Tuning an antibody against an Actinoplanes anti-sigma factor antagonist

A lysine on a strand, with a long hydrocarbon stem and a positive tip, marks this site on the anti-sigma factor antagonist from Actinoplanes. Nearby helices and loops offer small nonpolar side chains, amides and charges of both signs.

Target: MTATFAVSKHDEGGGVIRLAVRGEIDHDVSDALAAIVANAAAQPGVSSLVVDLERVPFLAAAGIRALVEGRAAALQQHCGYQVVNARGVVHGVLATTGLLGLFDTRVRRSPAHR

Starting antibody Fv: VH: QVQLQESGPGLVKPSETLSLTCTVSGFSVSKYSWHWVRQAPGKGLEWLGVIFPRGNTFYNTPFTSRLTISVDTSKNQFSLKLSSVTAADTAVYYCARAVGLTLDHWGQGTLVTVSS VL: EIVLTQSPDFQSVTPKEKVTITCRASQSIVNDLHWYQQKPDQSPKLLIKHATTLESGIPSRFSGSGSGTDFTLTINSLEAEDAATYYCQQGLQIPLTFGQGTKLEIK

Predicted complex (target, then binder):
Amino acid sequence: MTATFAVSKHDEGGGVIRLAVRGEIDHDVSDALAAIVANAAAQPGVSSLVVDLERVPFLAAAGIRALVEGRAAALQQHCGYQVVNARGVVHGVLATTGLLGLFDTRVRRSPAHR
Amino acid sequence: QVQLQESGPGLVKPSETLSLTCTVSGFSVSKYSWHWVRQAPGKGLEWLGVIFPRGNTFYNTPFTSRLTISVDTSKNQFSLKLSSVTAADTAVYYCARAVGLTLDHWGQGTLVTVSS
Amino acid sequence: EIVLTQSPDFQSVTPKEKVTITCRASQSIVNDLHWYQQKPDQSPKLLIKHATTLESGIPSRFSGSGSGTDFTLTINSLEAEDAATYYCQQGLQIPLTFGQGTKLEIK
Repeated sequence: MTATFAVSKHDEGGGVIRLAVRGEIDHDVSDALAAIVANAAAQPGVSSLVVDLERVPFLAAAGIRALVEGRAAALQQHCGYQVVNARGVVHGVLATTGLLGLFDTRVRRSPAHR
Repeated sequence: QVQLQESGPGLVKPSETLSLTCTVSGFSVSKYSWHWVRQAPGKGLEWLGVIFPRGNTFYNTPFTSRLTISVDTSKNQFSLKLSSVTAADTAVYYCARAVGLTLDHWGQGTLVTVSS
Repeated sequence: EIVLTQSPDFQSVTPKEKVTITCRASQSIVNDLHWYQQKPDQSPKLLIKHATTLESGIPSRFSGSGSGTDFTLTINSLEAEDAATYYCQQGLQIPLTFGQGTKLEIK
């Protein structure tokens, strides 16, 4: 049931990378999470980044900060940014802090370029 | 140009604390993550730990009780302390900068020998 | 933690020939695999980042390929100066991990 903090990376195709996070996001791992997210957003060919919290049972304030920093890094790279599948208390924290909408940021290519 | 230089005593007695400093030039220590990696004679690379821009650290599992990594922003330096050393801690110690989790700049390394 | 296994541990190689070194990850890291060269008595030097991207200043005879769990470093026409130990490193998560190394020597 309880897993140590880990991240798995999934290439979903079409420039979409999903980072599946597992375990509690506390003070000890939040800066690592921010670095992992920023690294994924900066890679060539990535147009949308999905951070999947399905297996995250707890999210500390430092974890929220890491997700916000990840969004900033993604937007700087012109990369969409979604946080999905938050459950239970983690969903409640994101809803209460008003971040659910912020964590669904889409970036669209202009048809005029083509 | 980013440069990293390790400094510290090359000889440390068993049971004492190994203490090293990495001096960084060309970039601010507060903008990147900074890593320590060691290599025992004739062996491979072993990652020790990292300090992040906010000052939080993460240590490799075997070192969690003995390792301390810290930063001094006023001197643009970061440091390693490894307590209770034994002969098994004899190695070349490297400091490194990461962009993301890629170690793109390395110091020259410094040999630390643990011997009576 | 993510374990990286390199193959071979040691290879004696002839100049101008093609050399391949493999790295296998214990779980998918997609493209977060980096290659380093360490010449005798020197610090490691980044060669290839993100599986395929050549670091600035690295000769074009070096290339990387692979994704997921299986990665390859290729030296297309080996030169004497390429005698070194090569390490792969995963950059997906901490703790960072290295392969055990592959030593290339010139015949």

H: and L: mark the antibody's heavy and light chains, and target residues have no prefix. Numbering runs sequentially along each chain. All structures and effects on binding here are computed predictions, not measurements.

At the start, the light chain meets Lys9, Asn39 and Gln43, while CDR-H2 meets the helical residues Asp31, Ala32, Arg65 and Glu69. Each step alters the current lead, the best design so far.

Does swapping L:asparagine 31 to lysine make the association less stable? No, it is predicted to become more stable, and this variant becomes the current lead. In CDR-L1, the asparagine hydrogen-bonds to Lys9 and Gln43, whereas the lysine rests against Gln43. Elsewhere, L:His50 reaches Pro44 and the L:Gly91 backbone bonds to Asn39, while L:Asp32 loses its bond to Gln43 and H:Asn56 its packing against Asp31. The gain may reflect this wider resettling.

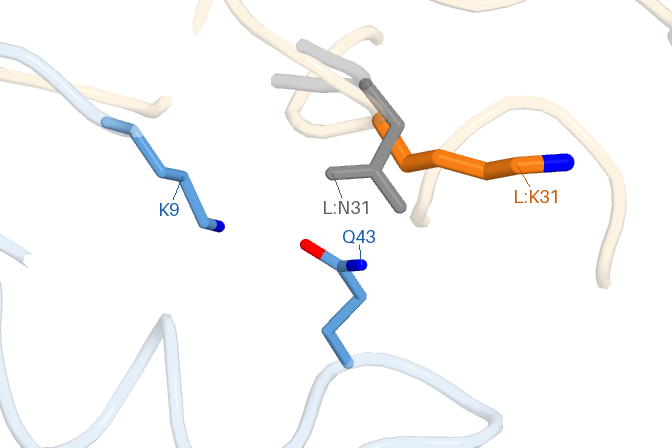
L:asparagine 31 to lysine beside Lys9 and Gln43, with the old side chain gray, the new one orange and target residues blue. These views use one predicted model apiece and draw its polar contacts as dashes; the discussion ignores those that don't recur across predictions.

With L:aspartate 32 to glutamate and L:glutamine 93 to isoleucine, is the binder less sticky? Yes, it is predicted to be far less sticky, so neither swap stays. L:Asp32 in CDR-L1 forms a salt bridge with Lys9 and a hydrogen bond with Asn39, while L:Gln93 only grazes Val7 and Ile36. The variant cannot be placed reliably. Glutamate keeps the charge but may overshoot these partners.

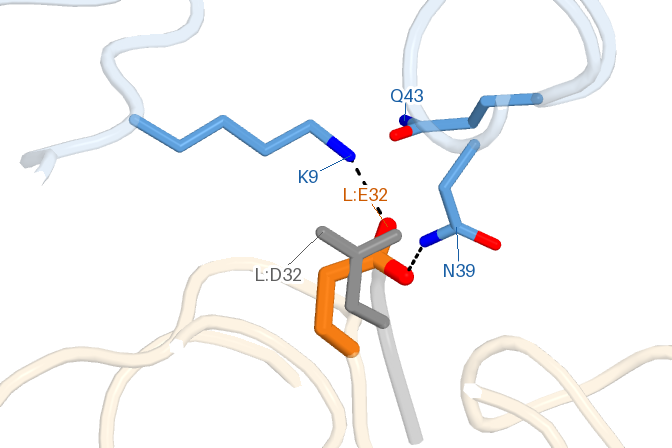
L:aspartate 32 to glutamate, with Lys9, Asn39 and Gln43.

Would H:asparagine 56 to isoleucine with H:phenylalanine 58 to glutamate make a stronger or weaker candidate? Far weaker, the prediction suggests, and the current lead stands. No dependable pose emerges for this CDR-H2 pair. Isoleucine cannot reproduce the asparagine's hydrogen bond to Asp31, and glutamate puts negative charge where the ring brushes acidic Asp28. Either could hurt.

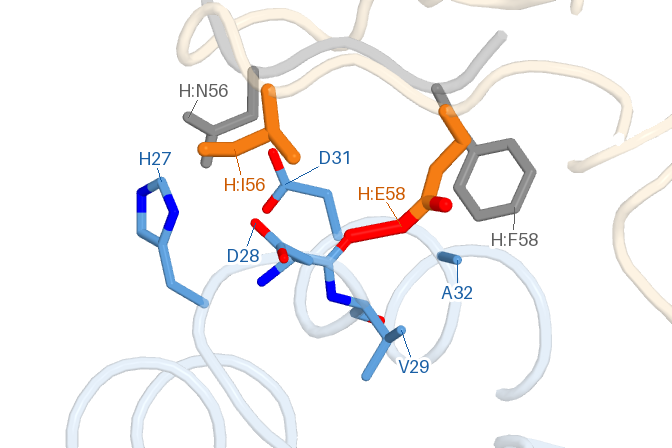
H:asparagine 56 to isoleucine and H:phenylalanine 58 to glutamate, near Asp28, Val29 and Asp31.

If the budget covers only improved binders, does L:serine 28 to tyrosine with L:aspartate 32 to alanine qualify? It doesn't; predicted binding falls steeply. L:Ser28 hardly reaches Lys9, whereas L:Asp32 holds both Lys9 and Asn39. Removing its carboxylate is the likelier cause, though the variant's placement is too uncertain to tell.

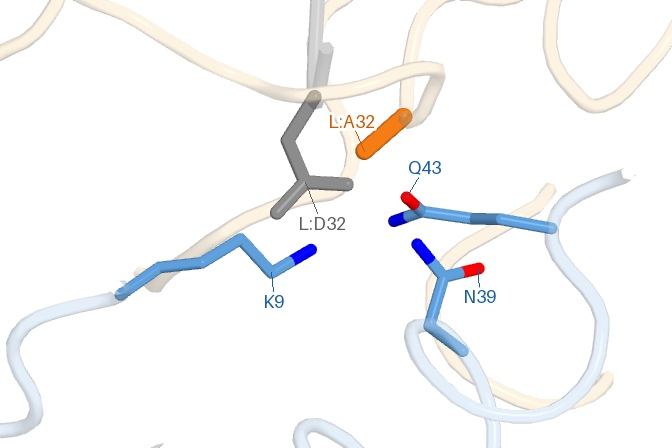
L:aspartate 32 to alanine, with Lys9, Asn39 and Gln43.

Does L:serine 28 to lysine with L:lysine 31 to leucine sacrifice binding strength? Yes, much of the computed strength goes, and the pair is dropped. The new contacts are unresolved. A lysine replacing the serine at the edge of Lys9 might repel it, and branched leucine may fit polar Gln43 less well than L:Lys31 does.

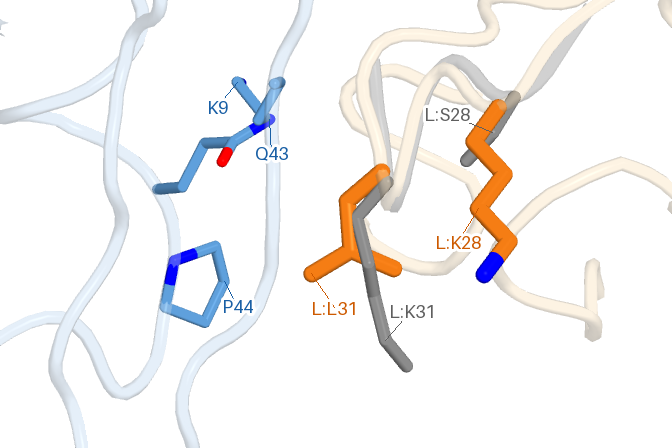
L:serine 28 to lysine and L:lysine 31 to leucine, with Lys9, Gln43 and Pro44.

Does H:leucine 101 to phenylalanine with L:valine 30 to glutamine destabilize the association? Yes, modelled stability drops sharply, so the current lead remains. H:Leu101 in CDR-H3 lies against Ile36 on the helix, and L:Val30 against Lys9. The variant has no trustworthy pose, but the ring may crowd the helix, and glutamine may cover the lysine's stem poorly.

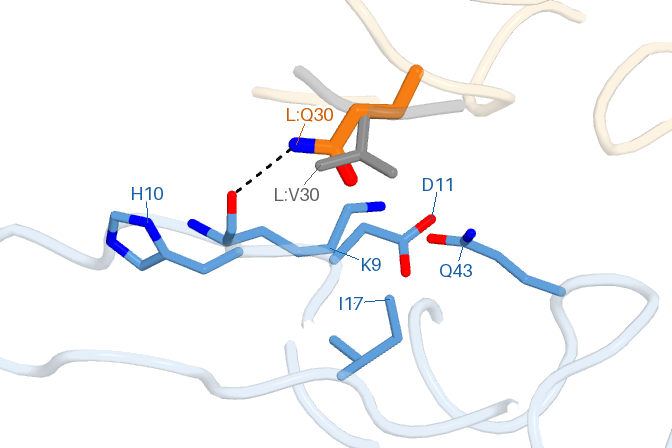
L:valine 30 to glutamine, near Lys9, Asp11 and Ile17.

Is the binder less sticky with L:lysine 31 to threonine and L:aspartate 32 to tryptophan? Yes, much less by prediction, and both swaps are discarded. Threonine shortens the side chain lying against Gln43, and tryptophan replaces the acidic partner of Lys9 and Asn39 with a bulky neutral ring. Either might explain why no convincing complex emerges.

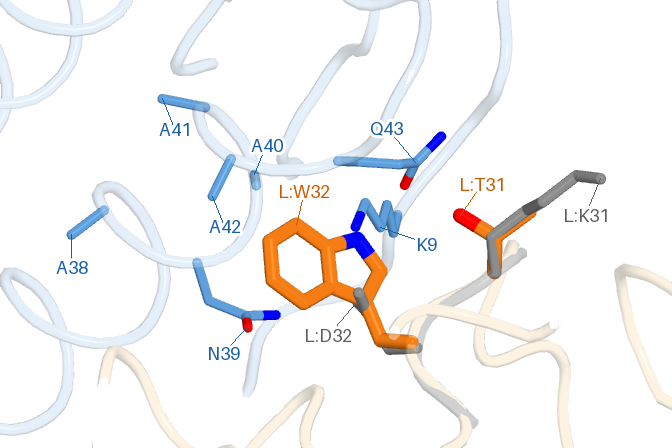
L:lysine 31 to threonine and L:aspartate 32 to tryptophan, laid onto the earlier design's pose near Lys9, Asn39 and Gln43.

Is a candidate with H:leucine 101 to phenylalanine and L:aspartate 32 to glutamate stronger or weaker? It is expected to be much weaker and is set aside. The swaps enlarge residues already fitted against Ile36 and against Lys9 and Asn39, and the pose becomes uncertain. Both appear in earlier losing pairs, but neither is tested alone.

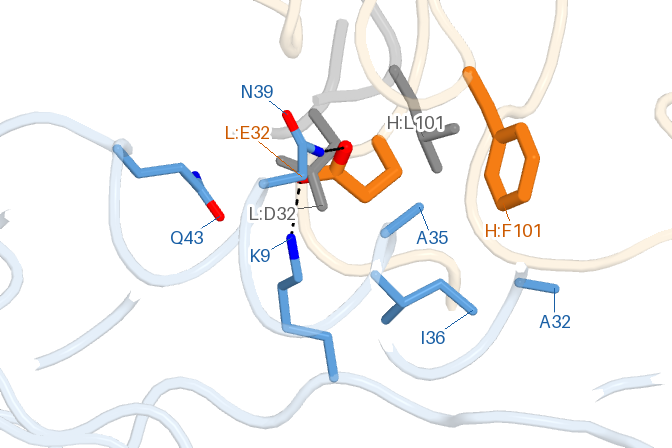
H:leucine 101 to phenylalanine and L:aspartate 32 to glutamate, with Lys9, Ile36 and Asn39.

If only gains are worth funding, does H:asparagine 56 to glutamine with L:glycine 91 to lysine qualify? It doesn't; predicted binding is about flat, and the current lead holds. Where asparagine bonds to Asp31, glutamine reaches the backbone of His27, Ser30 and Asp31. In CDR-L3, lysine replaces glycine's backbone bond to Asn39 with its own hydrogen bond and packing. H:Phe58 also settles against Val29 and Ala32. The added contacts leave the flat result unexplained.

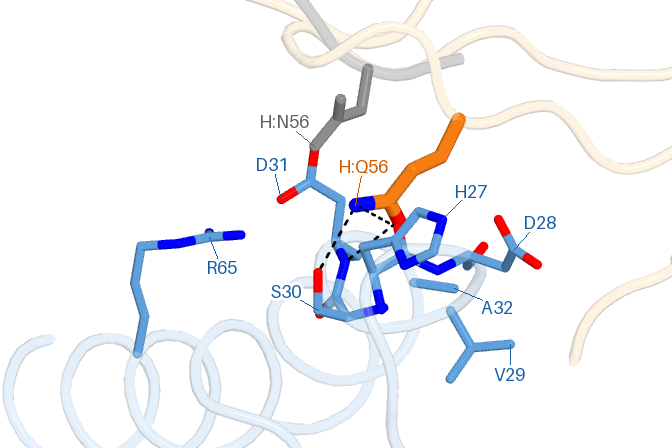
H:asparagine 56 to glutamine, with His27, Asp28, Ser30 and Asp31.

Does H:arginine 54 to lysine with L:valine 30 to isoleucine cost binding strength? Yes, the predicted cost is large, and neither is kept. H:Arg54 in CDR-H2 forms a salt bridge with Glu69 and lies along Arg65 despite their like charges, while L:Val30 touches Lys9. The variant finds no reliable position. Lysine lacks arginine's flat head, and isoleucine adds bulk, so even conservative swaps may spoil the fit.

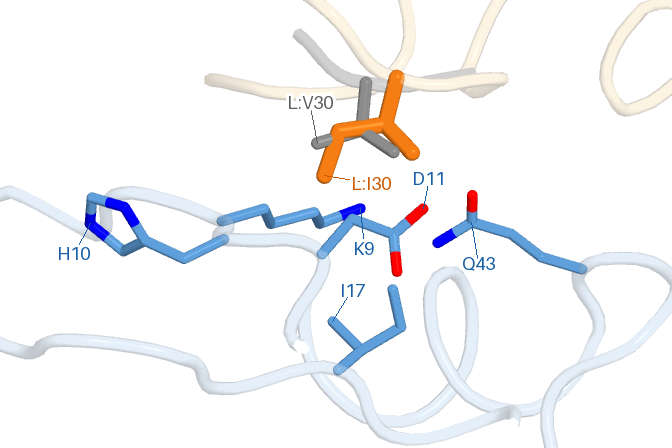
L:valine 30 to isoleucine, near Lys9, Asp11 and Ile17.

Does L:aspartate 32 to arginine with L:glycine 91 to alanine make the complex less stable? Yes, far less stable as computed, so the pair is rejected. Arginine puts positive charge where aspartate pairs with Lys9, and alanine's methyl might disturb the backbone bond to Asn39. With the pose unresolved, repulsion is the likelier explanation, since L:91 accommodates lysine in another pair.

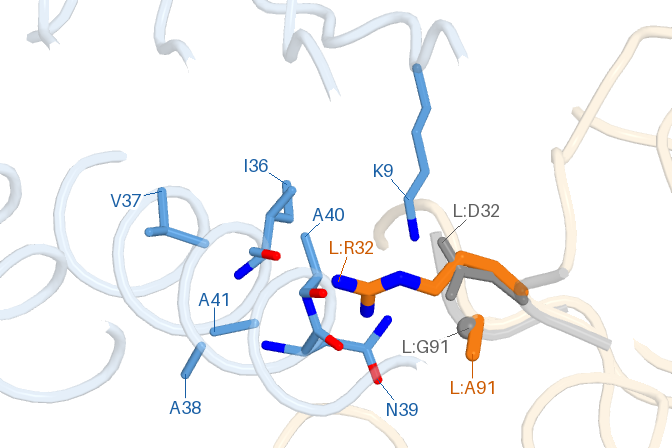
L:aspartate 32 to arginine and L:glycine 91 to alanine, laid onto the earlier design's pose near Lys9 and Asn39.

With H:arginine 54 to phenylalanine, does the binder lose stickiness? Yes, it is predicted to lose a great deal, and arginine stays. The variant cannot be positioned with confidence. A ring could in principle stack on Arg65 but cannot form the salt bridge to Glu69, suggesting that flatness alone is not enough.

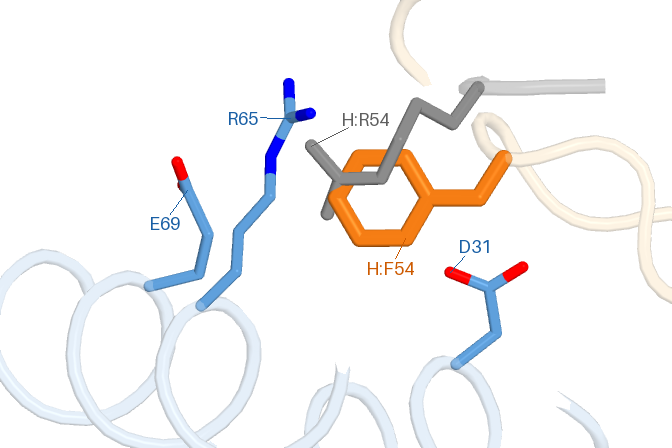
H:arginine 54 to phenylalanine, with Asp31, Arg65 and Glu69.

Would H:glycine 100 to alanine with L:threonine 53 to valine give a stronger or weaker candidate? Stronger, by prediction, and it becomes the current lead. In CDR-H3, glycine only skims Asn39, whereas alanine sits against Ala38 and Asn39. In CDR-L2, valine turns threonine's faint touch on Pro44 into packing, and L:His50 gains Ala42. Small nonpolar groups seem to fill gaps here, though neither swap can be credited alone.

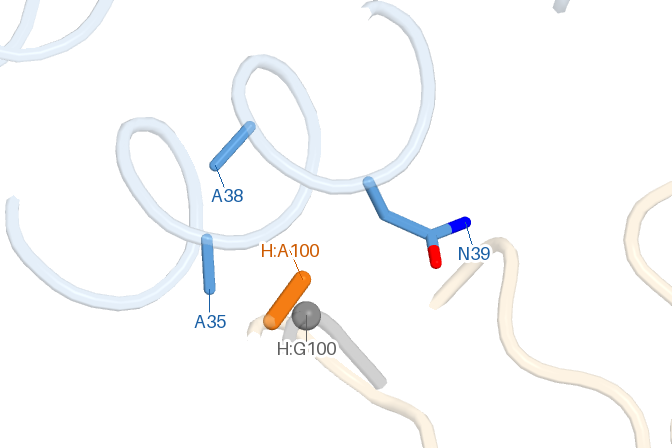
H:glycine 100 to alanine, with Ala35, Ala38 and Asn39.

On a budget reserved for better binding, does L:leucine 92 to phenylalanine earn a place? It doesn't; computed binding drops greatly. L:Leu92 in CDR-L3 presses against Lys9 on the strand. The variant yields no credible pose, perhaps because a rigid ring is too large for that space.

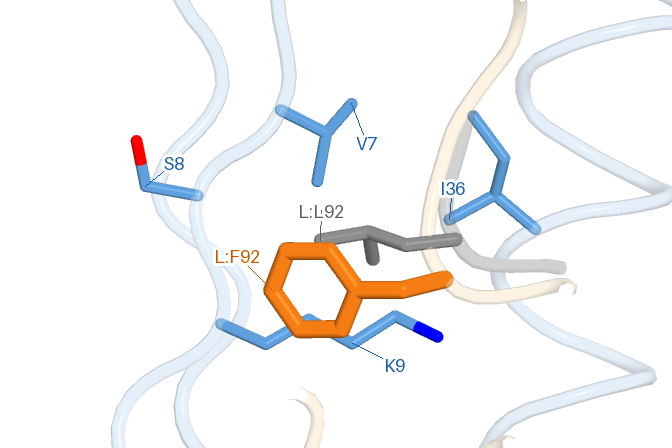
L:leucine 92 to phenylalanine, with Val7, Lys9 and Ile36.

Does H:phenylalanine 58 to tyrosine with L:isoleucine 94 to leucine sacrifice strength? No, predicted strength improves, and both swaps join the current lead. Phenylalanine brushes Asp28, and tyrosine adds only glancing contact with Val29 and Ala32. Leucine in CDR-L3 rests on Ala32, as isoleucine does. These contacts don't explain the gain.

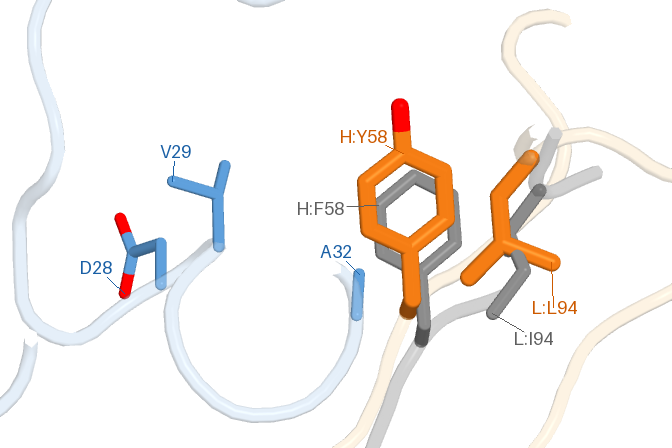
H:phenylalanine 58 to tyrosine and L:isoleucine 94 to leucine, with Asp28, Val29 and Ala32.

Does H:asparagine 56 to arginine with L:histidine 50 to lysine loosen the association? No, modelled stability is about the same, and the current lead is retained. Arginine trades hydrogen bonds to His27 and Asp31 for packing against both and a bond to the His27 backbone. In CDR-L2, lysine gives up histidine's contact with Ala42, Gln43 and Pro44 to bond with Asn39. H:Leu101 also leaves Ile36, and L:Val53 leaves Pro44. Lost packing and new positive charges near Arg65 and Lys9 may offset the new bonds.

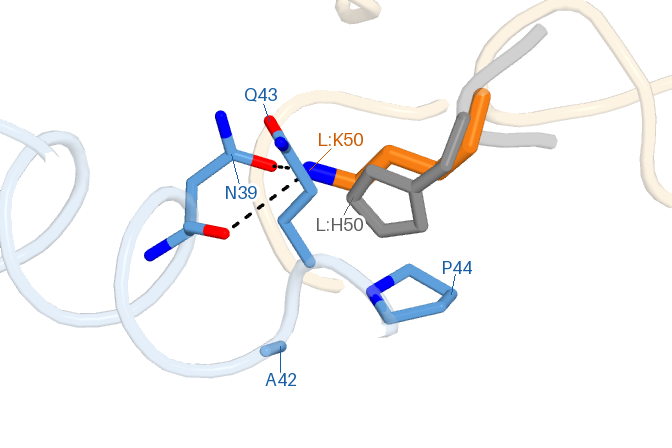
L:histidine 50 to lysine, with Asn39, Ala42, Gln43 and Pro44.

With L:aspartate 32 to asparagine, is the binder less sticky? Yes, it is expected to be far less sticky, so aspartate stays. Asparagine has nearly the same shape and could still bond to Asn39, yet no dependable pose results. This lone swap points to the salt bridge with Lys9, while the glutamate pairs hint that length matters too.

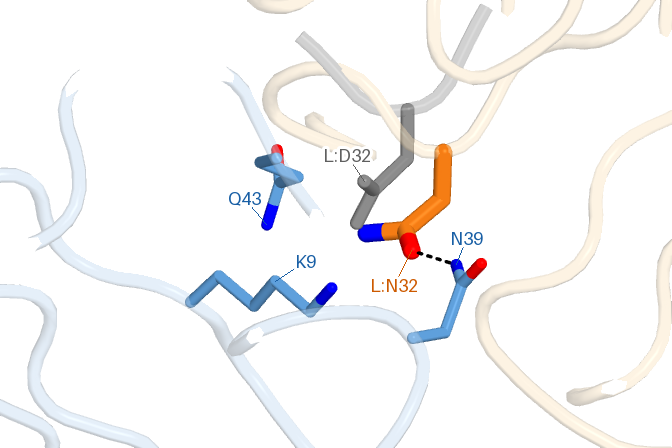
L:aspartate 32 to asparagine, with Lys9, Asn39 and Gln43.

The best design carries L:asparagine 31 to lysine, L:threonine 53 to valine, L:isoleucine 94 to leucine, H:phenylalanine 58 to tyrosine and H:glycine 100 to alanine. It is predicted to bind far better than the start, with moderate confidence in the modelled interface.

Final design: VH: QVQLQESGPGLVKPSETLSLTCTVSGFSVSKYSWHWVRQAPGKGLEWLGVIFPRGNTYYNTPFTSRLTISVDTSKNQFSLKLSSVTAADTAVYYCARAVALTLDHWGQGTLVTVSS VL: EIVLTQSPDFQSVTPKEKVTITCRASQSIVKDLHWYQQKPDQSPKLLIKHATVLESGIPSRFSGSGSGTDFTLTINSLEAEDAATYYCQQGLQLPLTFGQGTKLEIK

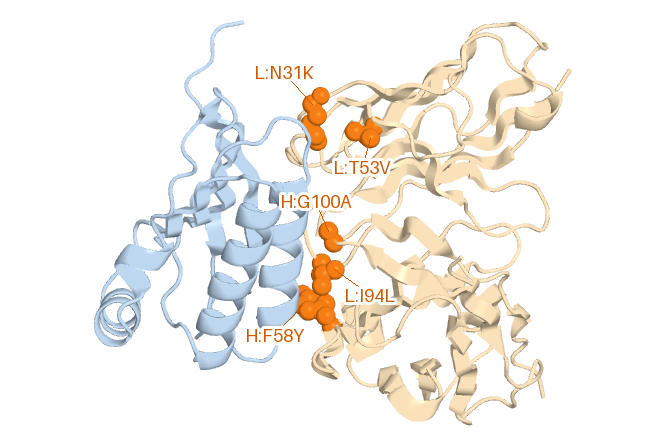
The whole final complex, with the target pale blue, the binder pale orange and side chains that differ from the start as orange spheres.

The predictions favor a short acid at L:32 to meet Lys9 and Asn39, with aliphatic L:Val30 and L:Leu92 also against that lysine, and arginine at H:54 beside Arg65 and Glu69. Along the helix and following loop, they favor modest nonpolar side chains: L:Leu94 on Ala32, H:Leu101 on Ala35 and Ile36, H:Ala100 on Asn39 and L:Val53 on Pro44. Lysine suits L:31 beside Gln43, and H:56 appears to accept several hydrogen-bond donors.

They argue most directly against removing the charge at L:32 or putting phenylalanine at H:54 or L:92. Paired swaps add less certain warnings against enlarging L:30, L:32 or H:101, and against an acid at H:58 near Asp28.